The target is octanoyltransferase from Pseudomonadota.

Target sequence: MLLAPIVRHLGRVDYEPTWRAMQSFTAERGPDTPDELWLLEHPPVFTLGQAGKREHILTDLGIPVIAIDRGGQVTYHGPGQVVVYVLLDLRRRGYGVKELVRRLEQAVIDLLAGFGVVAERRAGAPGVYVNEAKIAALGLRIKNGCSYHGLVLNVAMDLTPFSAINPCGYEGLAVTQTSDLGIALPSAEMGERLLYCLVKMVTM

Starting minibinder sequence: DQEIIDELYEKLEKFTEENGIEYYKNENGTYIFPDVEDEKEMKLLDLVVELEKYPESGFDFLLGGDIED

Modelled complex:
């Protein structure tokens, strides 16, 4: 039986110090360090993954832009988006990044199914989709066999900033959130339910 | 030690060749492994961890082809 990760509730925290904390945790952890999941939200911020370009942000909304070390393109975080950072020793867990992505996606799918919402994956496009709109996004980095960054679930946020991004010149990604799908729970409660599903899925 | 680092790079590249693992390097010199089977992924992680012990190597990598958000 693999150990369940330690869950930490960080509240609303600034992006960059939290990113640096993830980097430090990953660099300093040893073989016996427990895995962790961090539940939180961020003030408004655009992040550029390694495939992201500043030109993919089409409108100056006064929102900070931070270039970071995760894979992927540009995305947005803001209040009402549940963020869970996933800090796992993959060698100890016995699965790789592909399987971790599948497990993270499944946790969201299972969560939404509990509310009667059918969600799906898309081949070649990590994340979780409802009616062709992305409701959860994933971005991961692996260092020393250990993951950091994680996933987000859109709950009750201002989605307008998503319309200001257009990765790789492609039309803007349609996004949705649980509050627009008839799920009335606030982000704090949705976060707890997501954590329950995540602990189950990463531990299996 | 640069001799150990060079040996580890050779071991990594030999492992990828022997196992049919495709990779490329981006403009920063980061190794990008766009599609690695789960079983081979774990062995790849064992090798890259050895290079990561040497920060002076400048070694860096991404699995799964820039996990998209």
């Amino acid at each position: 039986m693999l150990l369940a990760p330690i869950v930490r509730h960080l509240g609303r925290v600034d992006y960059e110090p939290t990113w640096r904390a993830m980097q430090s945790f990953t660099a300093e952890r040893g073989p016996d360090t427990p895995d962790e999941l961090w539940l939180l939200e961020h003030p408004p911020v655009f992040t550029l993954g390694q495939a992201g370009k500043r030109e993919h942000i089409l409108t100056d909304l006064g929102i900070p832009v931070i270039a970071i070390d995760r894979g992927g393109q540009v995305t947005y975080h803001g209040p009402g988006q549940v963020v869970v950072y996933v800090l796992l020793d993959l060698r100890r867990r016995g699965y790789g990044v592909k399987e971790l992505v599948r497990r993270l996606e499944q946790a969201v799918i299972d969560l939404l199914a509990g509310f009667g919402v059918v969600a799906e994956r898309r081949a070649g496009a990590p994340g979780v989709y409802v009616n062709e709109a992305k409701i959860a996004a994933l971005g991961l980095r692996i260092k020393n066999g250990c993951s950091y960054h994680g996933l987000v679930l859109n709950v009750a946020m201002d989605l307008t900033p998503f319309s200001a991004i257009n990765p790789c010149g492609y039309e803007g990604l349609a996004v949705t959130q649980t509050s627009d799908l008839g799920i009335a729970l606030p982000s704090a409660e949705m976060g707890e339910r997501l954590l329950y599903c995540l602990v189950k899925m990463v531990t299996m | 030690d640069q001799e150990i680092i060079d040996e580890l790079y050779e071991k990594l590249e030999k492992f990828t060749e022997e196992n049919g693992i495709e990779y490329y390097k981006n403009e920063n010199g980061t190794y990008i492994f766009p599609d690695v089977e789960d079983e081979k992924e774990m062995k790849l992680l064992d090798l890259v961890v050895e290079l990561e012990k040497y920060p002076e190597s400048g070694f860096d990598f991404l699995l799964g082809g820039d996990i998209e958000d």

All structures and binding outcomes here are computed predictions, and none has been measured.

## Round 1

Does changing the binder's leucine 45 to methionine and glutamate 52 to serine, both in helix 2, affect binding?

Result: It seems to: predicted binding weakens sharply. In the starting design, Leu45 rests against the target's Arg91, while Glu52 lies along the target's Lys143 and hydrogen-bonds to its Asn144 backbone. Serine may be too short for that role, but the variant cannot be placed reliably. The starting design remains the template, the best design so far, on which each round builds.

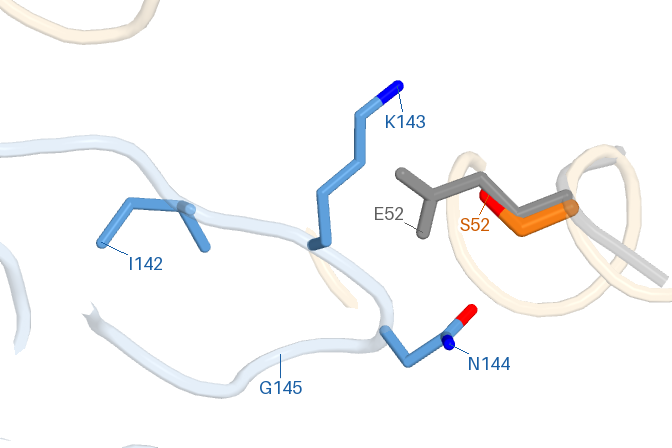
Glutamate 52 to serine is overlaid on the starting pose, with the old side chain gray, the new one orange and target Ile142, Lys143, Asn144 and Gly145 blue. In every panel, a dashed line is a polar contact in that particular model; the text goes by what most predictions agree on, which may be fewer bonds.

## Round 2

In what direction, if any, does binding move with aspartate 66 to glutamate, glutamate 68 to valine and aspartate 69 to glutamine in the binder's tail?

Result: Upward, by prediction. Asp66 touches the target's Gly71, whereas the longer Glu66 reaches its Leu140, Arg141 and Ile142 and hydrogen-bonds to the Ile142 backbone. Val68 replaces glancing contacts with packing against target Pro126 and Gly139, which plausibly suit a nonpolar group. Position 69 keeps its backbone hydrogen bond to target Lys134. The credit cannot be divided, and all three substitutions enter the template.

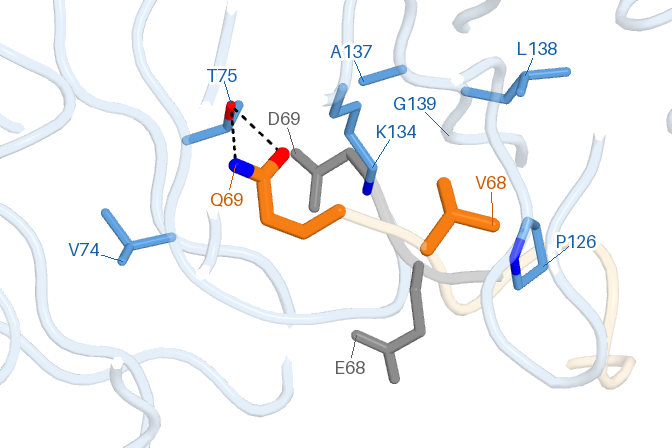
Aspartate 69 to glutamine and glutamate 68 to valine appear with target Pro126, Lys134, Leu138 and Gly139.

## Round 3

What happens to binding with aspartate 60 to glutamine in the binder's strand 3 and leucine 63 to tryptophan in the following loop?

Result: It is predicted to fall steeply. Asp60 forms salt bridges with the target's Arg141 and Lys143, while neutral Gln60 keeps only a hydrogen bond to Arg141. Trp63 retains leucine's contact with target Val97 and adds Ile142. Lost charge pairing is a likely cause, though tryptophan's bulk may contribute. Neither substitution is kept.

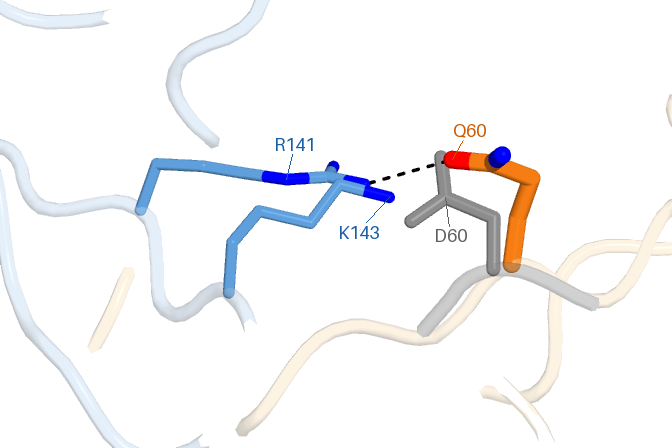
Aspartate 60 to glutamine is shown beside target Arg141 and Lys143.

## Round 4

Is binding affected by glutamate 41 to histidine in the binder's helix 2 and glutamate 66 to methionine in its tail?

Result: Apparently so: modelled binding is much weaker. In the template, Glu41 hydrogen-bonds to the target backbone at Val97 and Lys98, and Glu66 does so at Ile142. Carboxylates are good partners for backbone NH groups, so both anchors may be lost, although no dependable pose emerges to show it. The template stands.

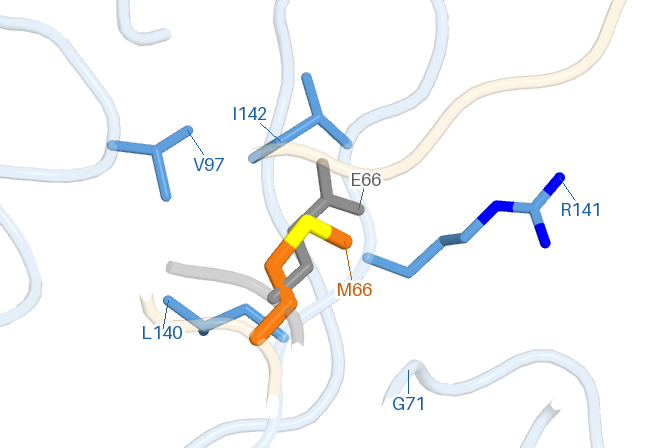
Glutamate 66 to methionine is drawn with target Leu140, Arg141 and Ile142.

## Round 5

Which way, if any, does binding move with glutamate 37 to proline in the binder's loop before helix 2 and leucine 62 to phenylalanine in strand 3?

Result: Upward, in the model. Phe62 keeps leucine's contacts with the target's Gln50 and Arg141, and its broader ring also reaches Gly71. Pro37 grazes target Lys98, where Glu37 has no lasting contact, and the binder's Asp38 gains a salt bridge to that lysine. Proline may steady the loop, though its share is unknown. Both substitutions join the template.

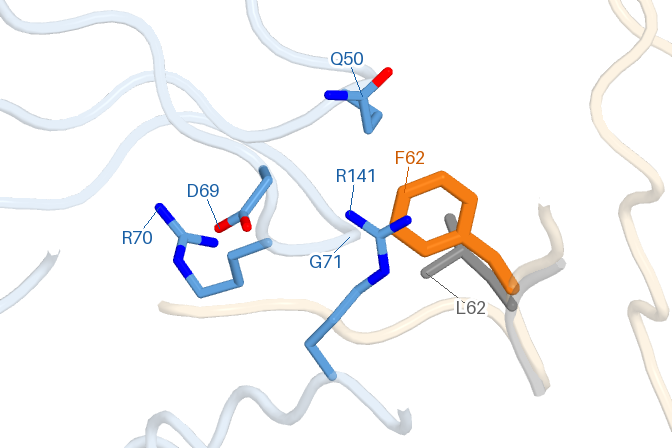
Leucine 62 to phenylalanine appears with target Gln50, Gly71 and Arg141.

## Round 6

How does binding fare with aspartate 46 to glutamate and glutamate 52 to serine in the binder's helix 2, plus aspartate 60 to tyrosine in strand 3?

Result: It is expected to drop greatly, and the binder's placement becomes uncertain. The template's Asp46 pairs with target Arg91, Glu52 contacts target Lys143 and Asn144, and Asp60 pairs with target Arg141 and Lys143. Removing two acids and lengthening another probably spoils the match to this basic surface. The variant is set aside.

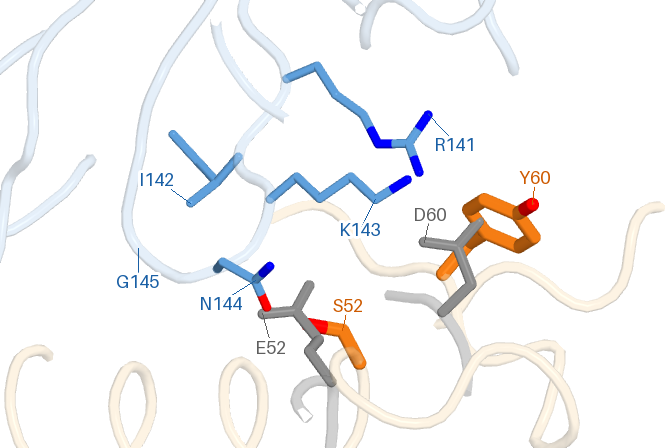
Aspartate 60 to tyrosine and glutamate 52 to serine are shown with target Arg141 through Gly145.

## Round 7

Do asparagine 28 to lysine in a binder loop and phenylalanine 61 to alanine in strand 3 alter binding?

Result: They don't appear to: predicted binding is about the same. Asn28 has no stable contact, and Lys28 only brushes target Gln50. Removing the Phe61 ring loses packing against target Ile142, while the binder's Leu45 gains contact with target Arg91 and Gly145, perhaps compensating. The template is unchanged.

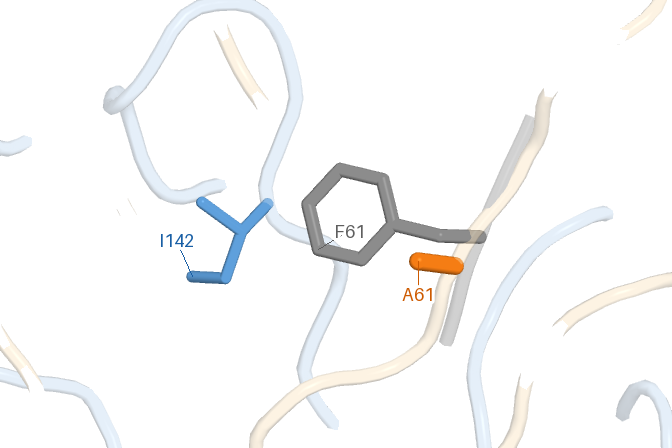
Phenylalanine 61 to alanine is drawn beside target Ile142.

## Round 8

In what direction, if any, does binding shift when the binder's phenylalanine 61 to alanine is paired with isoleucine 67 to leucine in the tail?

Result: Neither way; computed binding stays about level. Ala61 gives up target Ile142 and just grazes Arg141. The binder's Leu45 again settles against target Arg91 and Gly145, while its Glu52 loses packing with target Lys143. Both isoleucine and leucine at 67 merely skim the target near Gly72, so little seems at stake there. Neither substitution is adopted.

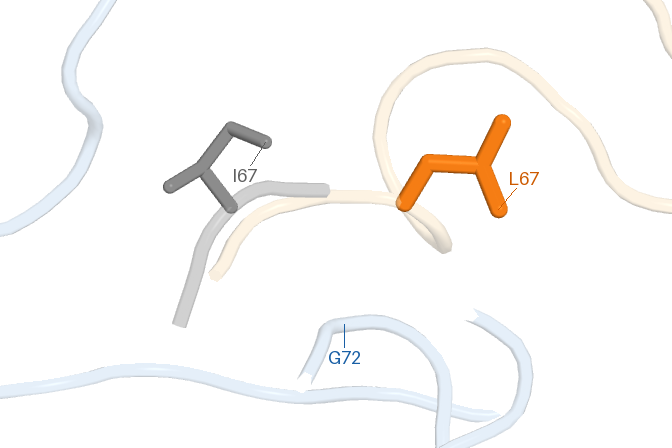
Isoleucine 67 to leucine appears beside target Gly72, with the old binder overlaid on the new pose.

## Round 9

What happens to binding with leucine 47 to isoleucine in the binder's helix 2, plus valine 68 to leucine and glutamine 69 to asparagine in its tail?

Result: It is predicted to stay put. Position 47 is off the interface, and Leu68 only brushes target Leu138, against which Val68 packs. Asn69 keeps target Thr75 and Lys134 as partners but trades Phe162 and Leu173 for a hydrogen bond to Arg70. These shifts may offset each other, and the template stays.

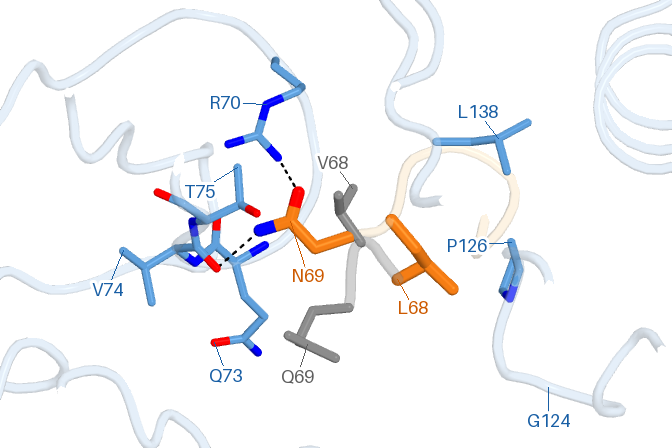
Glutamine 69 to asparagine and valine 68 to leucine appear with target Arg70, Thr75, Pro126 and Leu138, with the old binder overlaid on the new pose.

## Round 10

Does binding respond to aspartate 46 to methionine in the binder's helix 2 and leucine 63 to isoleucine in the loop after strand 3?

Result: It seems to: modelled binding weakens. Uncharged Met46 hardly meets the target's Arg91, with which Asp46 forms a salt bridge. Ile63 rests on target Val97 just as leucine does, so the missing bridge is the likelier explanation. Both substitutions are dropped.

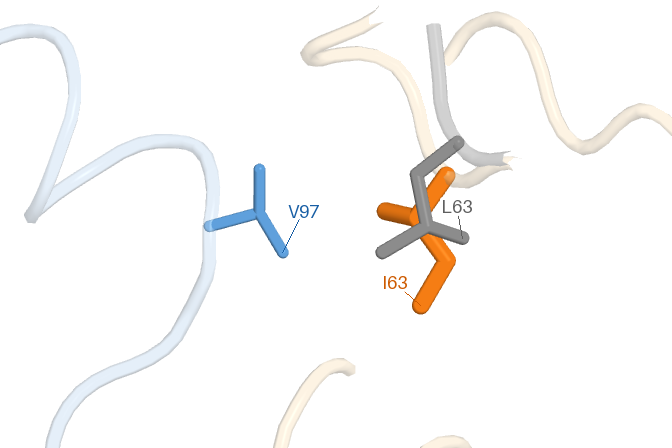
Leucine 63 to isoleucine is shown beside target Val97.

## Round 11

Which way, if any, does binding go with aspartate 35 to arginine in the binder's loop before helix 2 and glutamine 69 to tyrosine at its end?

Result: Downward, by prediction. Asp35 forms a salt bridge with target Lys98, whereas Arg35 finds no steady partner and may be repelled. Tyr69 lies against target Arg70, Thr75 and Ala137 through Gly139, but lacks Gln69's backbone hydrogen bond to target Lys134. Either loss could matter, and the template is retained.

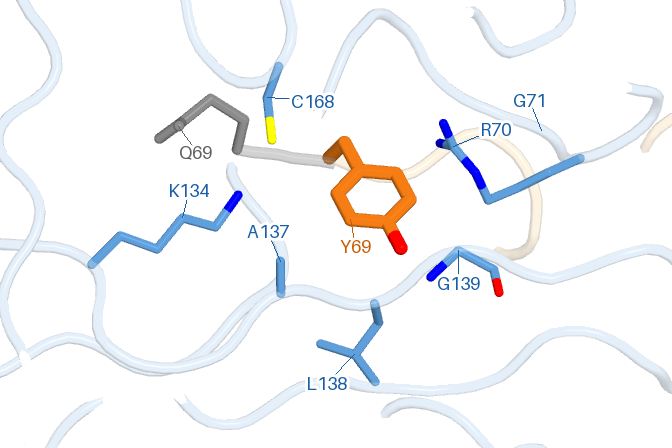
Glutamine 69 to tyrosine appears with target Arg70, Lys134 and Ala137 through Gly139, with the old binder overlaid on the new pose.

## Round 12

What becomes of binding with leucine 47 to isoleucine in the binder's helix 2 and phenylalanine 62 to isoleucine in strand 3?

Result: It is expected to go down. Of Phe62's target partners, Gln50, Gly71 and Arg141, isoleucine keeps only Gln50. Position 47 again makes no lasting contact, which points to the lost ring, whose flat face can suit an arginine. The binder's Glu66 picks up target Leu140, apparently too little to compensate. The template holds.

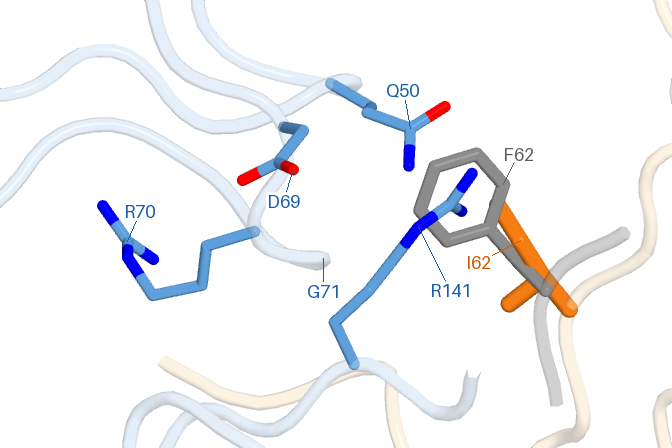
Phenylalanine 62 to isoleucine is drawn with target Gln50, Gly71 and Arg141.

## Round 13

Is binding changed by phenylalanine 61 to alanine in the binder's strand 3 together with glycine 64 to proline in the following loop?

Result: It seems so: predicted binding improves. Pro64 sits against target Lys98, where glycine has no steady contact. Ala61 exchanges packing with target Ile142 for a backbone hydrogen bond to Arg141. Elsewhere, Leu45 gains target Arg91 and Gly145, Glu66 gains target Arg141, and Glu52 loses target Lys143. Since both earlier Ala61 variants come out level, proline probably makes the difference, perhaps by stiffening the loop, though it may need alanine alongside. Both enter the template.

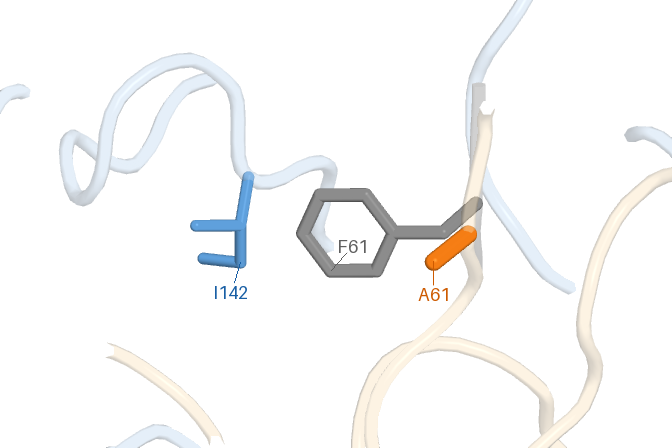
Phenylalanine 61 to alanine is shown with target Ile142.

## Round 14

In what direction, if any, does binding move with glutamate 52 to arginine in the binder's helix 2, plus aspartate 60 to proline and phenylalanine 62 to aspartate in strand 3?

Result: Far downward, in the model, with no trustworthy pose. The substitutions remove the side chains that hydrogen-bond to target Asn144, pair with its Arg141 and Lys143, and cover its Gln50 and Gly71. Arginine may also be repelled by this basic patch, and proline may distort the strand. None is carried forward.

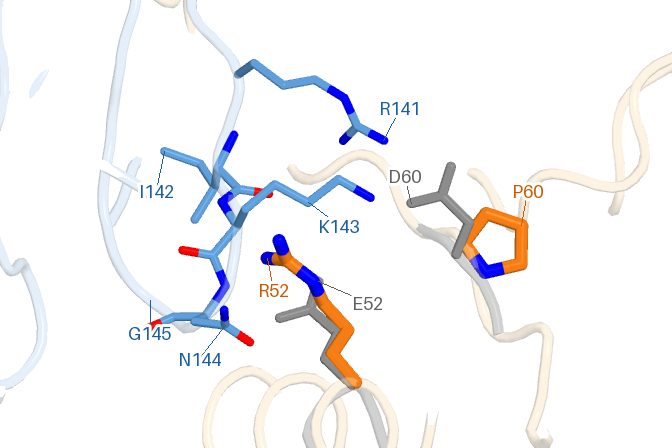
Glutamate 52 to arginine and aspartate 60 to proline are overlaid on the template's pose beside target Arg141 through Gly145.

## Round 15

What happens to binding with valine 36 to phenylalanine in a binder loop, plus glutamate 41 to aspartate and leucine 45 to glutamine in helix 2?

Result: It is predicted to fall sharply. Leu45 fits against target Arg91 and Gly145, whereas polar Gln45 makes only faint contacts. The shorter Asp41 keeps the hydrogen bonds to the target's Val97 and Lys98 backbone but stops packing against Lys98. Phe36 keeps its backbone bond to that lysine and adds packing. A looser fit along helix 2 may be responsible. The template stays.

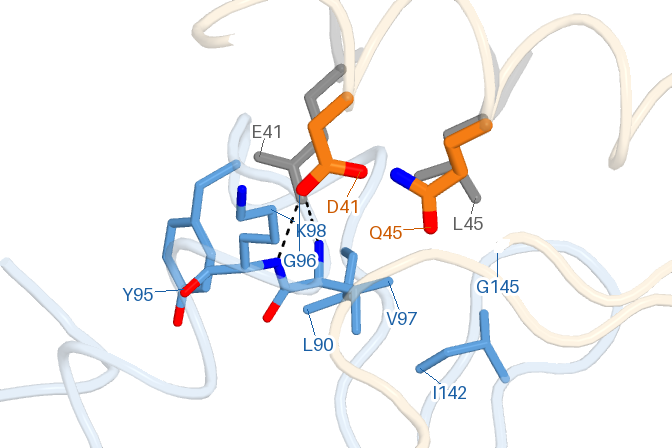
Glutamate 41 to aspartate and leucine 45 to glutamine appear with target Gly96, Val97, Lys98 and Gly145.

## Round 16

Do phenylalanine 62 to tyrosine and leucine 63 to valine, where the binder's strand 3 ends, affect binding?

Result: They seem to: computed binding weakens greatly, and the binder shifts. Position 62 leaves target Gln50, Gly71 and Arg141 for Val97 and Ile142, the former partners of Leu63, while Val63 moves onto target Arg141. The binder's Asn26 and Thr30 reach target Gln50, but its Asp38 salt bridge and Ala61 backbone bond disappear. Even modest substitutions here can apparently upset the strand's alignment. Neither is kept.

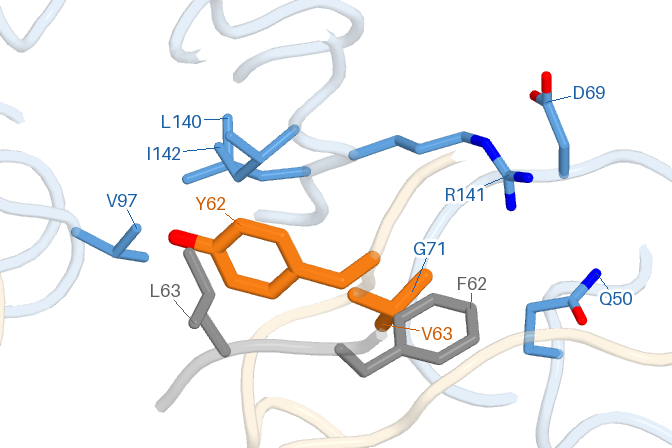
Phenylalanine 62 to tyrosine and leucine 63 to valine are drawn with target Gln50, Val97, Arg141 and Ile142.

## Round 17

Which way, if any, does binding move with methionine 42 to glutamate and valine 49 to tryptophan in the binder's helix 2?

Result: Steeply downward, by prediction. Met42 lies across target Arg91, Gly94 and Tyr95, and Glu42 holds none of them. Trp49 extends beyond valine's target partners, Arg91 and Asn144, to Ile142 and Gly145, while the binder's Leu45 loses its packing. The large ring may crowd out that leucine, compounding the loss of methionine. The template is unchanged.

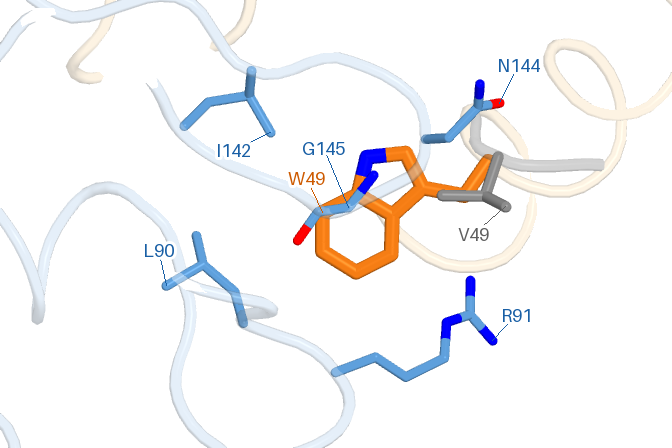
Valine 49 to tryptophan is shown with target Arg91, Ile142, Asn144 and Gly145.

## Round 18

How does binding fare with aspartate 46 to tryptophan, valine 49 to leucine and glutamate 52 to histidine, all in the binder's helix 2?

Result: It is expected to be much weaker. In the template, Asp46 pairs with target Arg91, Val49 nestles against target Arg91 and Asn144, and Glu52 bonds to the latter's backbone. Losing both acids while adding bulk may unseat the helix, but the variant's pose is too uncertain to tell. The template stands.

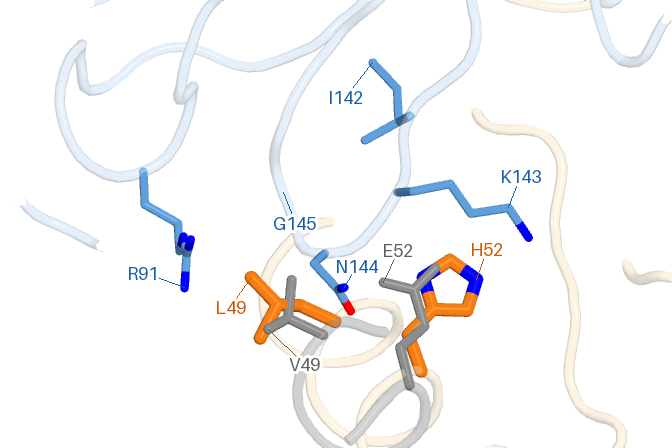
Valine 49 to leucine and glutamate 52 to histidine appear with target Arg91, Lys143 and Asn144.

## Which design comes out best?

The template from round 13 does, with far better predicted binding than the start. It carries Glu66, Val68 and Gln69 from round 2, Pro37 and Phe62 from round 5, and Ala61 and Pro64 from round 13.

Final sequence: DQEIIDELYEKLEKFTEENGIEYYKNENGTYIFPDVPDEKEMKLLDLVVELEKYPESGFDAFLPGEIVQ

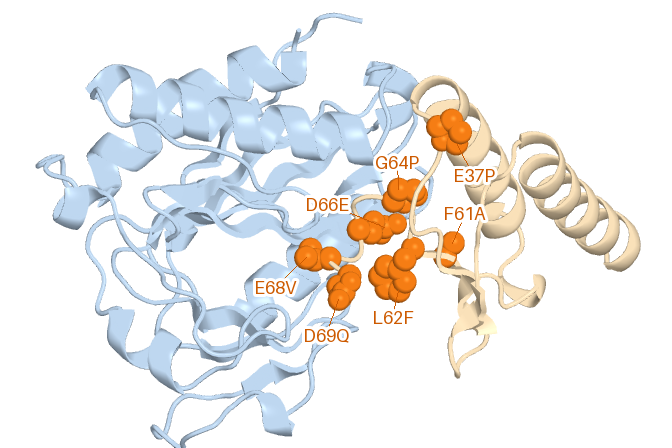
The final complex shows the target in pale blue and the binder in pale orange, with side chains that differ from the start as orange spheres.

## What does this target want from a binder?

The predictions favor acids facing the target's basic residues: binder Asp35 and Asp38 at target Lys98, Asp46 at Arg91, Asp60 at Arg141 and Lys143, and Glu66 at Arg141. They also favor glutamates at binder positions 41, 52 and 66, which hydrogen-bond to the target backbone.

Between these anchors, they favor modestly sized nonpolar side chains on helix 2, namely Met42, Leu45 and Val49 around target Arg91. Farther along the binder, they favor Phe62 against target Gln50, Gly71 and Arg141, Leu63 against target Val97 and Ile142, and a small Ala61 together with a rigid Pro64. Tail positions 67 to 69 appear to tolerate conservative changes.

Because the substitutions come in groups, each preference is an inference. Still, the predictions weigh against neutralizing or reversing the interface acids, putting polar residues at 42 or 45, adding bulk at 49, and reshaping the Phe62 and Leu63 pair.